The target is a bacterial MoaD/ThiS family protein: MSTGTATVRVELFGVPQLLTGRRQVEVPGRTLREVAGALAREFPALAGSVVDPATGWINGGYLFVVDGRFTRDPSCPVGPESSVLLVSAQAGGAS

The starting antibody Fv, with its heavy chain (HC) and light chain (LC) each numbered sequentially: VH: QVQLVQSGAEVKKPGASVKVSCKAFGYTFTVRYIHWVRQAPGQGLEWVGWINPNSGDTNYAQKFQGRVTMTRDTSISTAYMELSRLRSDDTAVYYCARYGSPDSFSYIWGQGTMVTVSS VL: DIQMTQSPSSVSASVGDRVTIACRASESIEVAVNWYQQRPGKAPQLLIFAAYILESGVPSRFSGSGSGTDFTLTINSLQPEDFATYYCQQFDEDPWTFGGGTKLEIK

Predicted structure:
Amino acid sequence: MSTGTATVRVELFGVPQLLTGRRQVEVPGRTLREVAGALAREFPALAGSVVDPATGWINGGYLFVVDGRFTRDPSCPVGPESSVLLVSAQAGGAS
Amino acid sequence: QVQLVQSGAEVKKPGASVKVSCKAFGYTFTVRYIHWVRQAPGQGLEWVGWINPNSGDTNYAQKFQGRVTMTRDTSISTAYMELSRLRSDDTAVYYCARYGSPDSFSYIWGQGTMVTVSS
Amino acid sequence: DIQMTQSPSSVSASVGDRVTIACRASESIEVAVNWYQQRPGKAPQLLIFAAYILESGVPSRFSGSGSGTDFTLTINSLQPEDFATYYCQQFDEDPWTFGGGTKLEIK
Repeated sequence: MSTGTATVRVELFGVPQLLTGRRQVEVPGRTLREVAGALAREFPALAGSVVDPATGWINGGYLFVVDGRFTRDPSCPVGPESSVLLVSAQAGGAS
Repeated sequence: QVQLVQSGAEVKKPGASVKVSCKAFGYTFTVRYIHWVRQAPGQGLEWVGWINPNSGDTNYAQKFQGRVTMTRDTSISTAYMELSRLRSDDTAVYYCARYGSPDSFSYIWGQGTMVTVSS
Repeated sequence: DIQMTQSPSSVSASVGDRVTIACRASESIEVAVNWYQQRPGKAPQLLIFAAYILESGVPSRFSGSGSGTDFTLTINSLQPEDFATYYCQQFDEDPWTFGGGTKLEIK
């Protein structure tokens, strides 16, 4: 049971939203890497396509936004009050 | 409800300083950065910088380095922006903003503080 | 710093028109652009987050598109309340930088 366990609210857009059927989820993690790993564990559809199981990090074509700031840093700290978004990049060409 | 309330309009002479306040309501003041953005009359928006209210750390746009100081008083949940050696081209509305509510991607903005620099 | 070049600087349009506003970043920022509406005497309000994500409560006639360096805000079937100034803003890195704005005026 995760009641009483600190979680991070993650909002999903684009491909992650389509693959999970969820606009938002709550997963544990103190860093974005930990959050990415938790997303893949909770939502197997994200493993491989969105999160690389070998690295535990998001594939190219996806972005995290933390508290309105774009970041590519897996060590970025997060917590229960953080706003974390996982967004598909909208490429102008083949994606 | 989350709200930022700024100090009133100021009229200053060139060479003076101005200190604008931004009081936070409805949330734990220290958990979000406060950004400052200004807008000269009839002009676009210009980022001035941010302060981390928890640590006091700041980051200023290069244009304002050496003239701006951002501080806060956590006991009254208030952020400050002080701009020194004022010039007429510092005449602008100064806004504070913090990253928005749980149901929004938006920044929450203060109402703005008009600072007029004239002789 | 990342420069945001916004065009046009003003548009004269009628209720019901389709309006398109462009913004170009000086280097690739993927989708790290926001669009704001600003009414006279008011603080800016977010319309579009991260190039294409509509903010809650914003009418569906607003849409955003683009990735990399070229971004577009589109207003379909312009309404009287849409006459305002619009800004793009990059959030890929500090400092935040804004486009020069587009003033949308009633014809």

All structures and binding effects described here are computed predictions, and none has been measured.

What happens when HC Y99R and HC F105M are made together in CDR-H3?

The pair is predicted to be strongly deleterious, so the starting design remains the parent sequence. HC Y99 lies against target D67, G68 and S83 and hydrogen-bonds to S83, while HC F105 covers target F13 and L85. With both rings replaced, the antibody cannot be placed reliably on the target, and neither substitution can be blamed alone.

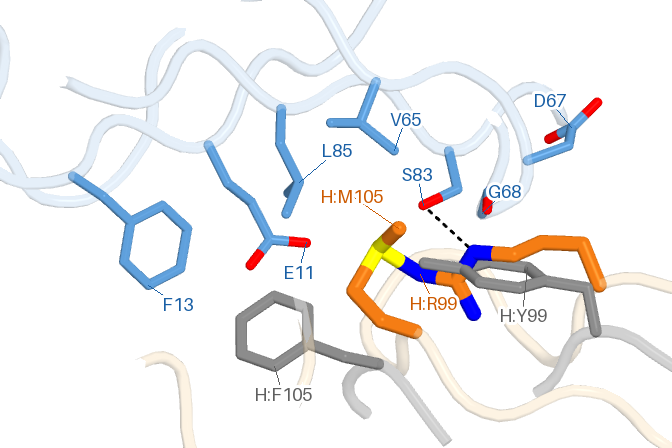
HC Y99R and HC F105M, with old side chains in gray, new ones in orange and target residues, including F13, D67, S83 and L85, in blue. Dashes in these pictures mark polar contacts in a single prediction; the text goes by what most predictions agree on, which may be fewer bonds.

How does LC D92Y, in CDR-L3, fare?

It is predicted to be beneficial and enters the parent sequence. The aspartate touches target F70 and forms a salt bridge with target R72. Tyrosine gives up the charge pair but stays against F70, which suggests that an aromatic partner for that ring is worth more here than the salt bridge.

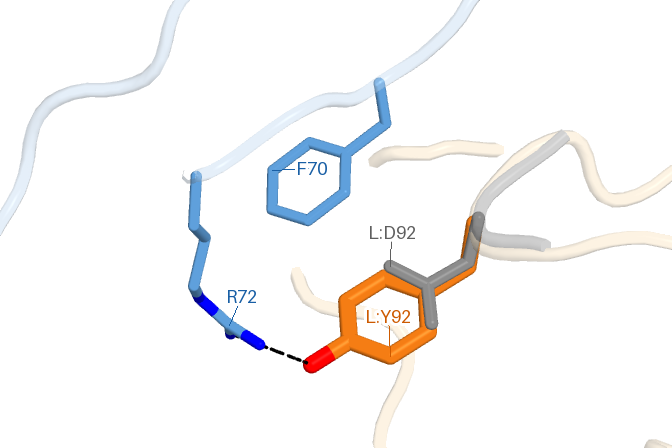
LC D92Y beside target F70 and R72.

What does LC W96Y do in the same loop?

This substitution is predicted to be helpful and is carried forward. The tryptophan has no consistent contact with the target, whereas tyrosine rests against target R69 and hydrogen-bonds to it. A smaller ring tipped with a hydroxyl seems better shaped to meet the arginine.

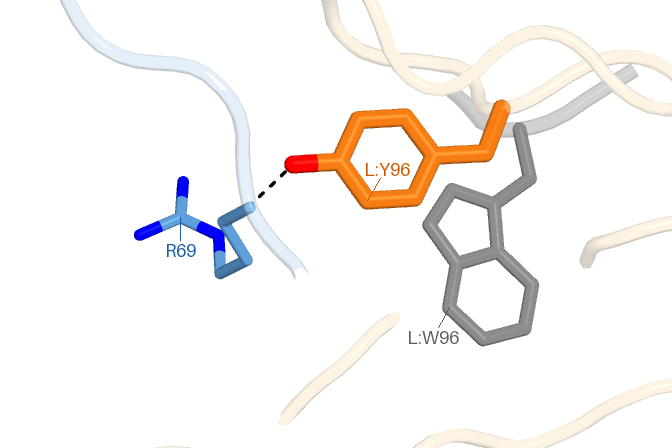
LC W96Y with target R69.

And what of LC F49Y, in the framework?

It is predicted to be very harmful and is dropped. The phenylalanine sits on target V65 and L85, but the tyrosine variant yields no dependable model of the complex. The only addition is a hydroxyl, which may be costly to bury against two hydrophobic side chains that cannot hydrogen-bond with it.

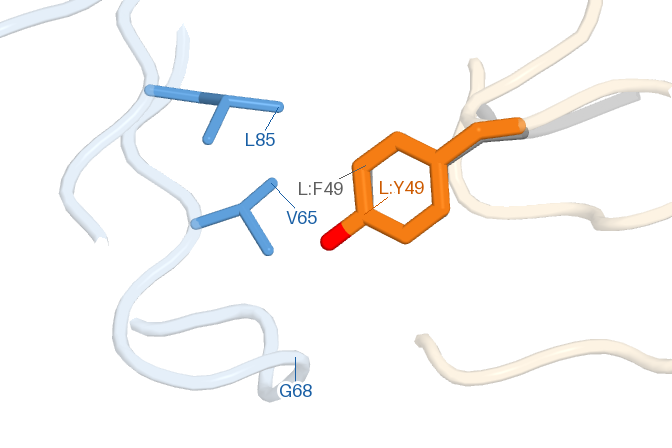
LC F49Y near target V65, G68 and L85.

What comes of pairing HC Y99S with LC V31M, in CDR-L1?

Together they are predicted to be severely deleterious, and the parent sequence stands. Serine removes the ring that spans target D67, G68 and S83, while methionine puts a longer chain where LC V31 fits against target L63 and A89. Lost packing or new crowding could be responsible, but the modelled complex is too uncertain to tell.

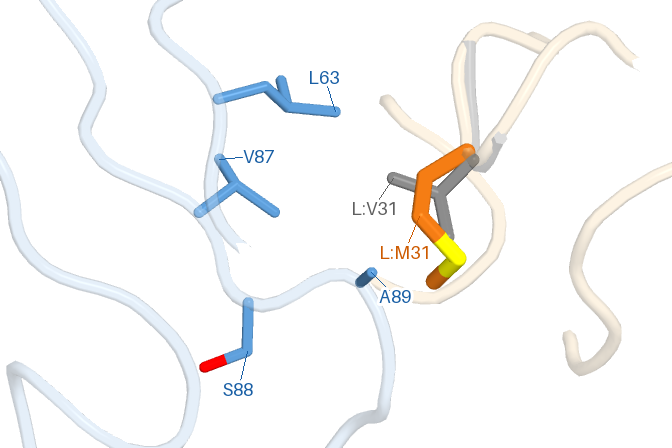
LC V31M among target L63, V87, S88 and A89.

How does HC Y99L behave alongside LC E30D, in CDR-L1?

The combination is predicted to be very harmful and is set aside. Leucine cannot make the tyrosine's hydrogen bond to target S83, and aspartate shortens the side chain that forms a salt bridge with target R72. No trustworthy binding arrangement emerges, and this round cannot separate the two effects.

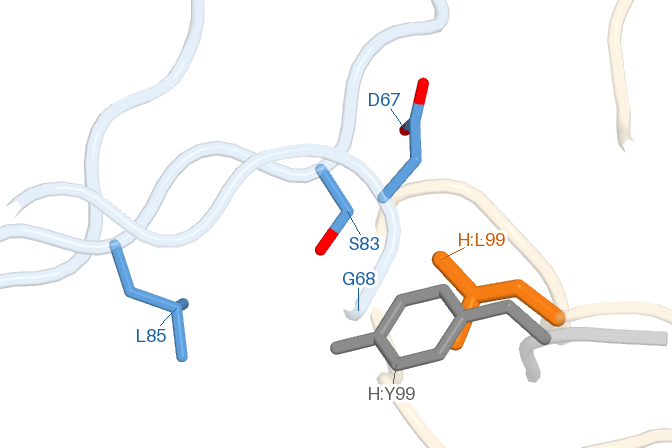
HC Y99L with target D67, G68, S83 and L85.

What if LC E30Y is combined with LC Y92V?

These substitutions are predicted to be harmful, and neither is kept. LC Y30 trades the salt bridge with target R72 for contact with target L63 and F70, and LC V92 still touches F70, as the tyrosine does. Valine may cover that ring less well, although the cost could come from either position.

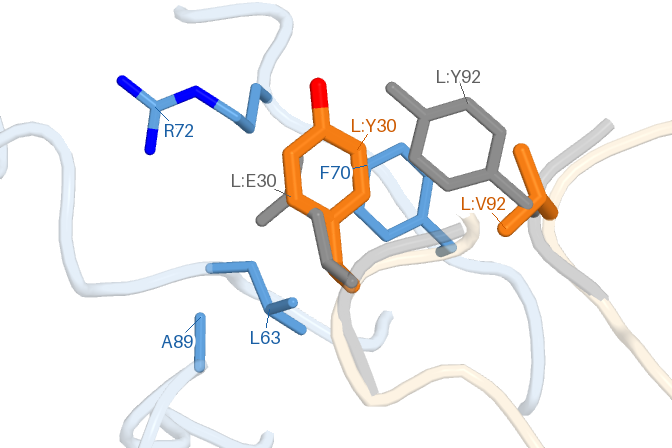
LC E30Y and LC Y92V around target L63, F70 and R72.

What is the effect of LC I53K, in CDR-L2?

Lysine here is predicted to be strongly deleterious, so isoleucine stays. LC I53 leans on target F13, and after the substitution the antibody has no well-defined position on the target. A likely reason is that a flexible, charged side chain is a poor replacement for a compact hydrophobic one at this spot.

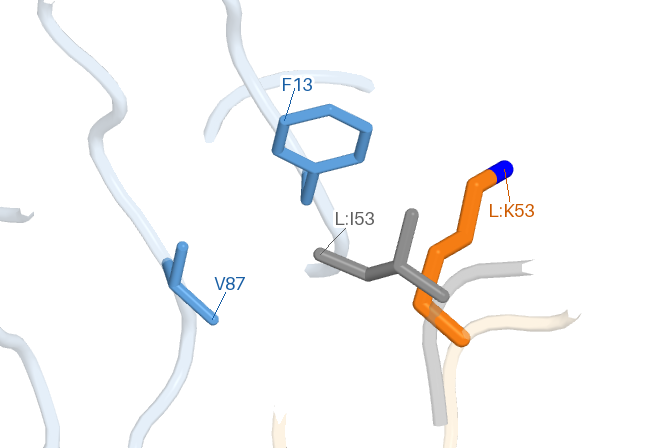
LC I53K next to target F13 and V87.

What does HC Y99M do on its own?

It is predicted to be deleterious and is not adopted. Methionine keeps the contact with target G68 but loses target D67 and S83, including the hydrogen bond, while HC V31 gains a contact with target E81. Because this round isolates HC position 99, it supports the inference that the tyrosine's broad ring, and perhaps its hydroxyl, suits this site.

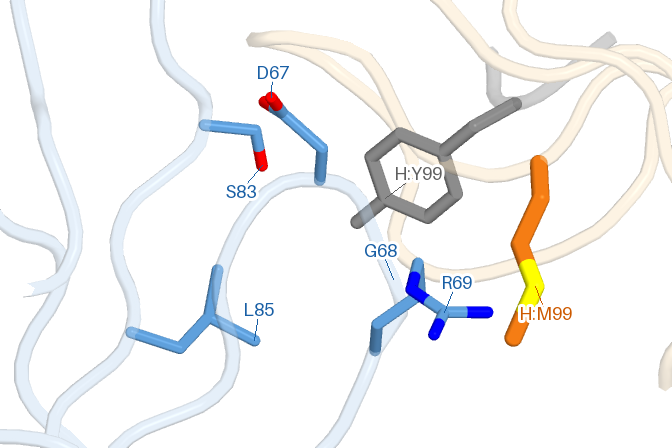
HC Y99M facing target D67, G68, R69 and S83.

How does the design respond to LC Y52T, in CDR-L2?

The change is predicted to be harmful, leaving the parent sequence as it is. Tyrosine hydrogen-bonds to the backbone of target S88, whereas threonine only grazes target A91. Both carry a hydroxyl, but threonine is probably too short to deliver it to the same place.

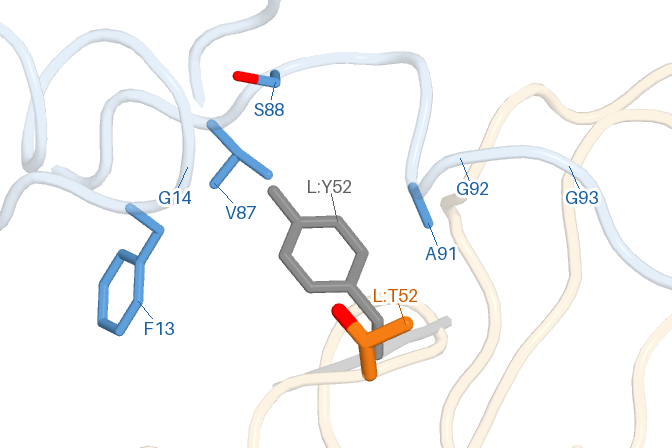
LC Y52T near target V87, S88 and A91.

What follows from LC A32V, in CDR-L1?

Valine is predicted to be beneficial and joins the parent sequence. Alanine scarcely reaches target F70, while valine settles against it. The two extra methyl groups plausibly fill a gap beside the ring, and that appears to outweigh the loss of packing between LC Y96 and target R69.

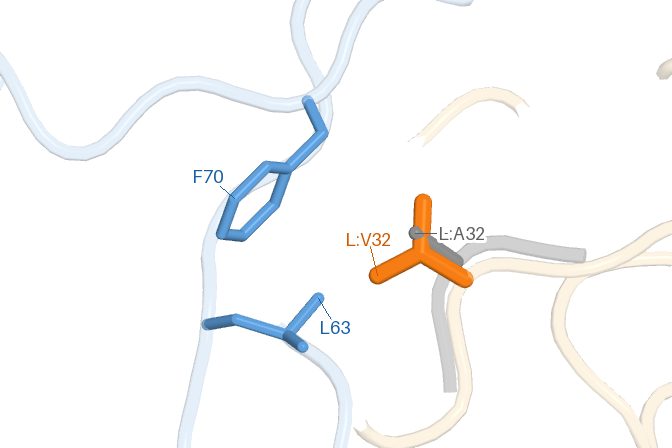
LC A32V with target L63 and F70.

What difference does LC F91Y make in CDR-L3?

It is predicted to be deleterious, and phenylalanine is retained. The original ring touches target V65 and F70, while tyrosine touches V65 and G68. Its neighbours shift too: HC Y99 loses target D67, HC F105 loses target F13, and LC F49 exchanges target V65 for F13. Making room for the hydroxyl may pull the ring off F70 and disturb the surrounding fit.

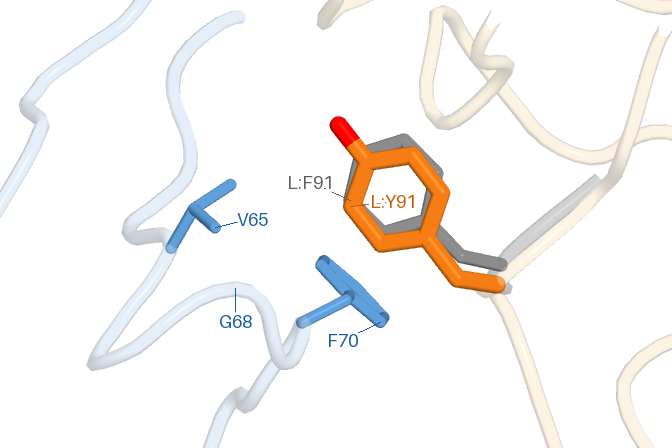
LC F91Y among target V65, G68 and F70.

Where does HC V31Y, in CDR-H1, leave the design?

The substitution is predicted to be neutral and is not carried forward. Valine only brushes target D67 and E81. Tyrosine makes fuller contact with E81, but HC W50 comes away from target R69. The changes may cancel, or these contacts may simply matter little.

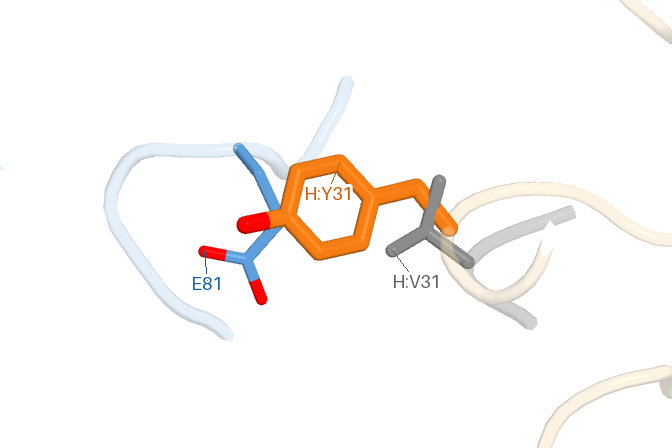
HC V31Y beside target E81.

How does LC Y92F compare with the parent sequence?

It is predicted to be harmless but brings no gain, so tyrosine remains. Either ring lies against target F70. This suggests that the predicted benefit of replacing the original aspartate comes mainly from the ring, with little owed to the hydroxyl.

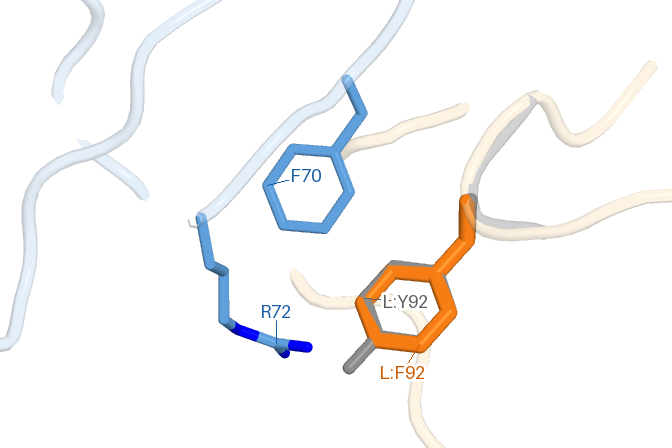
LC Y92F alongside target F70 and R72.

What results from HC F105H together with LC E30L?

The pair is predicted to be helpful, and both enter the parent sequence. At HC position 105, histidine keeps target L85, lets go of target F13, and both touches and hydrogen-bonds to target E11. At LC position 30, leucine exchanges the salt bridge with target R72 for packing against target F70. Elsewhere, LC F49 moves from target V65 to F13, and LC Y96 regains its packing on target R69 as HC W50 loses its own. A polar ring plausibly suits the boundary between E11 and L85, and leucine adds hydrophobic cover to F70, but neither substitution is tested alone, so the credit cannot be divided.

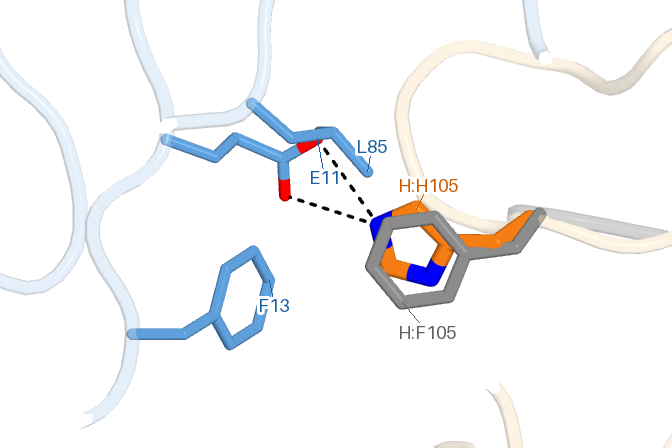
HC F105H with target E11, F13 and L85.

What happens with HC R32Y, in CDR-H1?

It is predicted to be very harmful, and arginine is kept. HC R32 lies along target D67, forms a salt bridge with it and hydrogen-bonds to the backbone of target E81. Tyrosine preserves only the backbone bond. Packing is also lost between LC F49 and target F13, LC Y52 and target V87, and LC Y96 and target R69, so the charge pair may help seat the whole antibody.

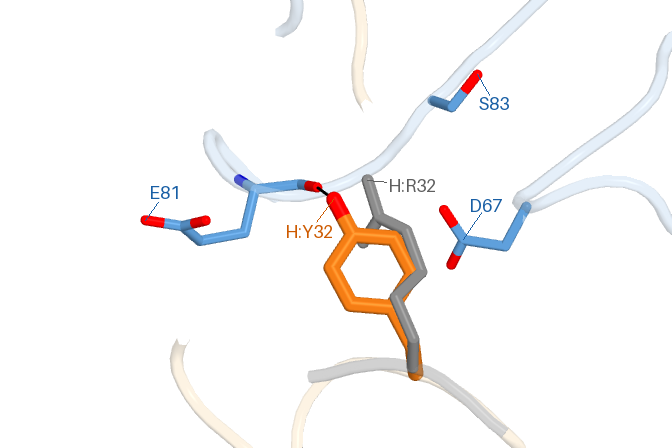
HC R32Y near target D67, E81 and S83.

Which design ranks highest overall?

It carries HC F105H with LC E30L, A32V, D92Y and W96Y. Its interface is modelled with confidence, and it is predicted to bind far better than the starting design.

Its sequence is: VH: QVQLVQSGAEVKKPGASVKVSCKAFGYTFTVRYIHWVRQAPGQGLEWVGWINPNSGDTNYAQKFQGRVTMTRDTSISTAYMELSRLRSDDTAVYYCARYGSPDSHSYIWGQGTMVTVSS VL: DIQMTQSPSSVSASVGDRVTIACRASESILVVVNWYQQRPGKAPQLLIFAAYILESGVPSRFSGSGSGTDFTLTINSLQPEDFATYYCQQFYEDPYTFGGGTKLEIK

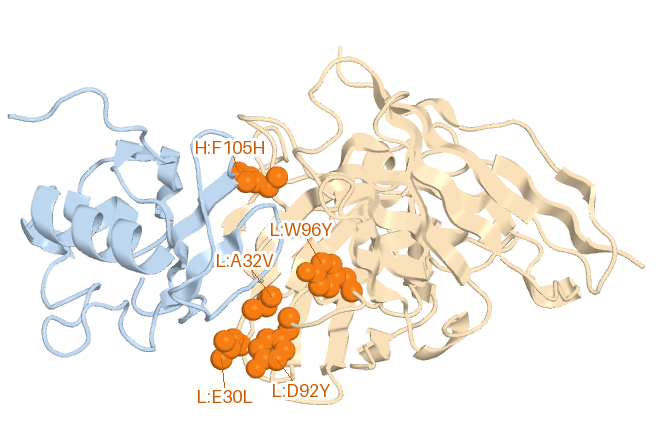
The whole final complex, with the target in pale blue, the binder in pale orange and the side chains that differ from the start as orange spheres.

So what does this target want from a binder?

The predictions favor hydrophobic cover around target F70: phenylalanine at LC 91, valine at LC 32 and an aromatic ring at LC 92, with leucine at LC 30 supported only as part of a pair. They also favor nonpolar side chains over target F13, L85 and V87, supplied by LC F49 and I53. Around these patches, the preferred partners are arginine at HC 32 for target D67, tyrosine at HC 99 across target D67 and G68, tyrosine at LC 52 for the backbone of target S88, and tyrosine at LC 96 for target R69. Histidine at HC 105, the other member of the pair, meets target E11.

The predictions argue against adding a hydroxyl at LC 49 or LC 91, placing lysine at LC 53, or giving up the long aromatic side chains at HC 99 and LC 52. Salt bridges are best judged individually: those to target R72 can be traded for packing on F70, while the predictions strongly favor keeping the arginine that pairs with target D67.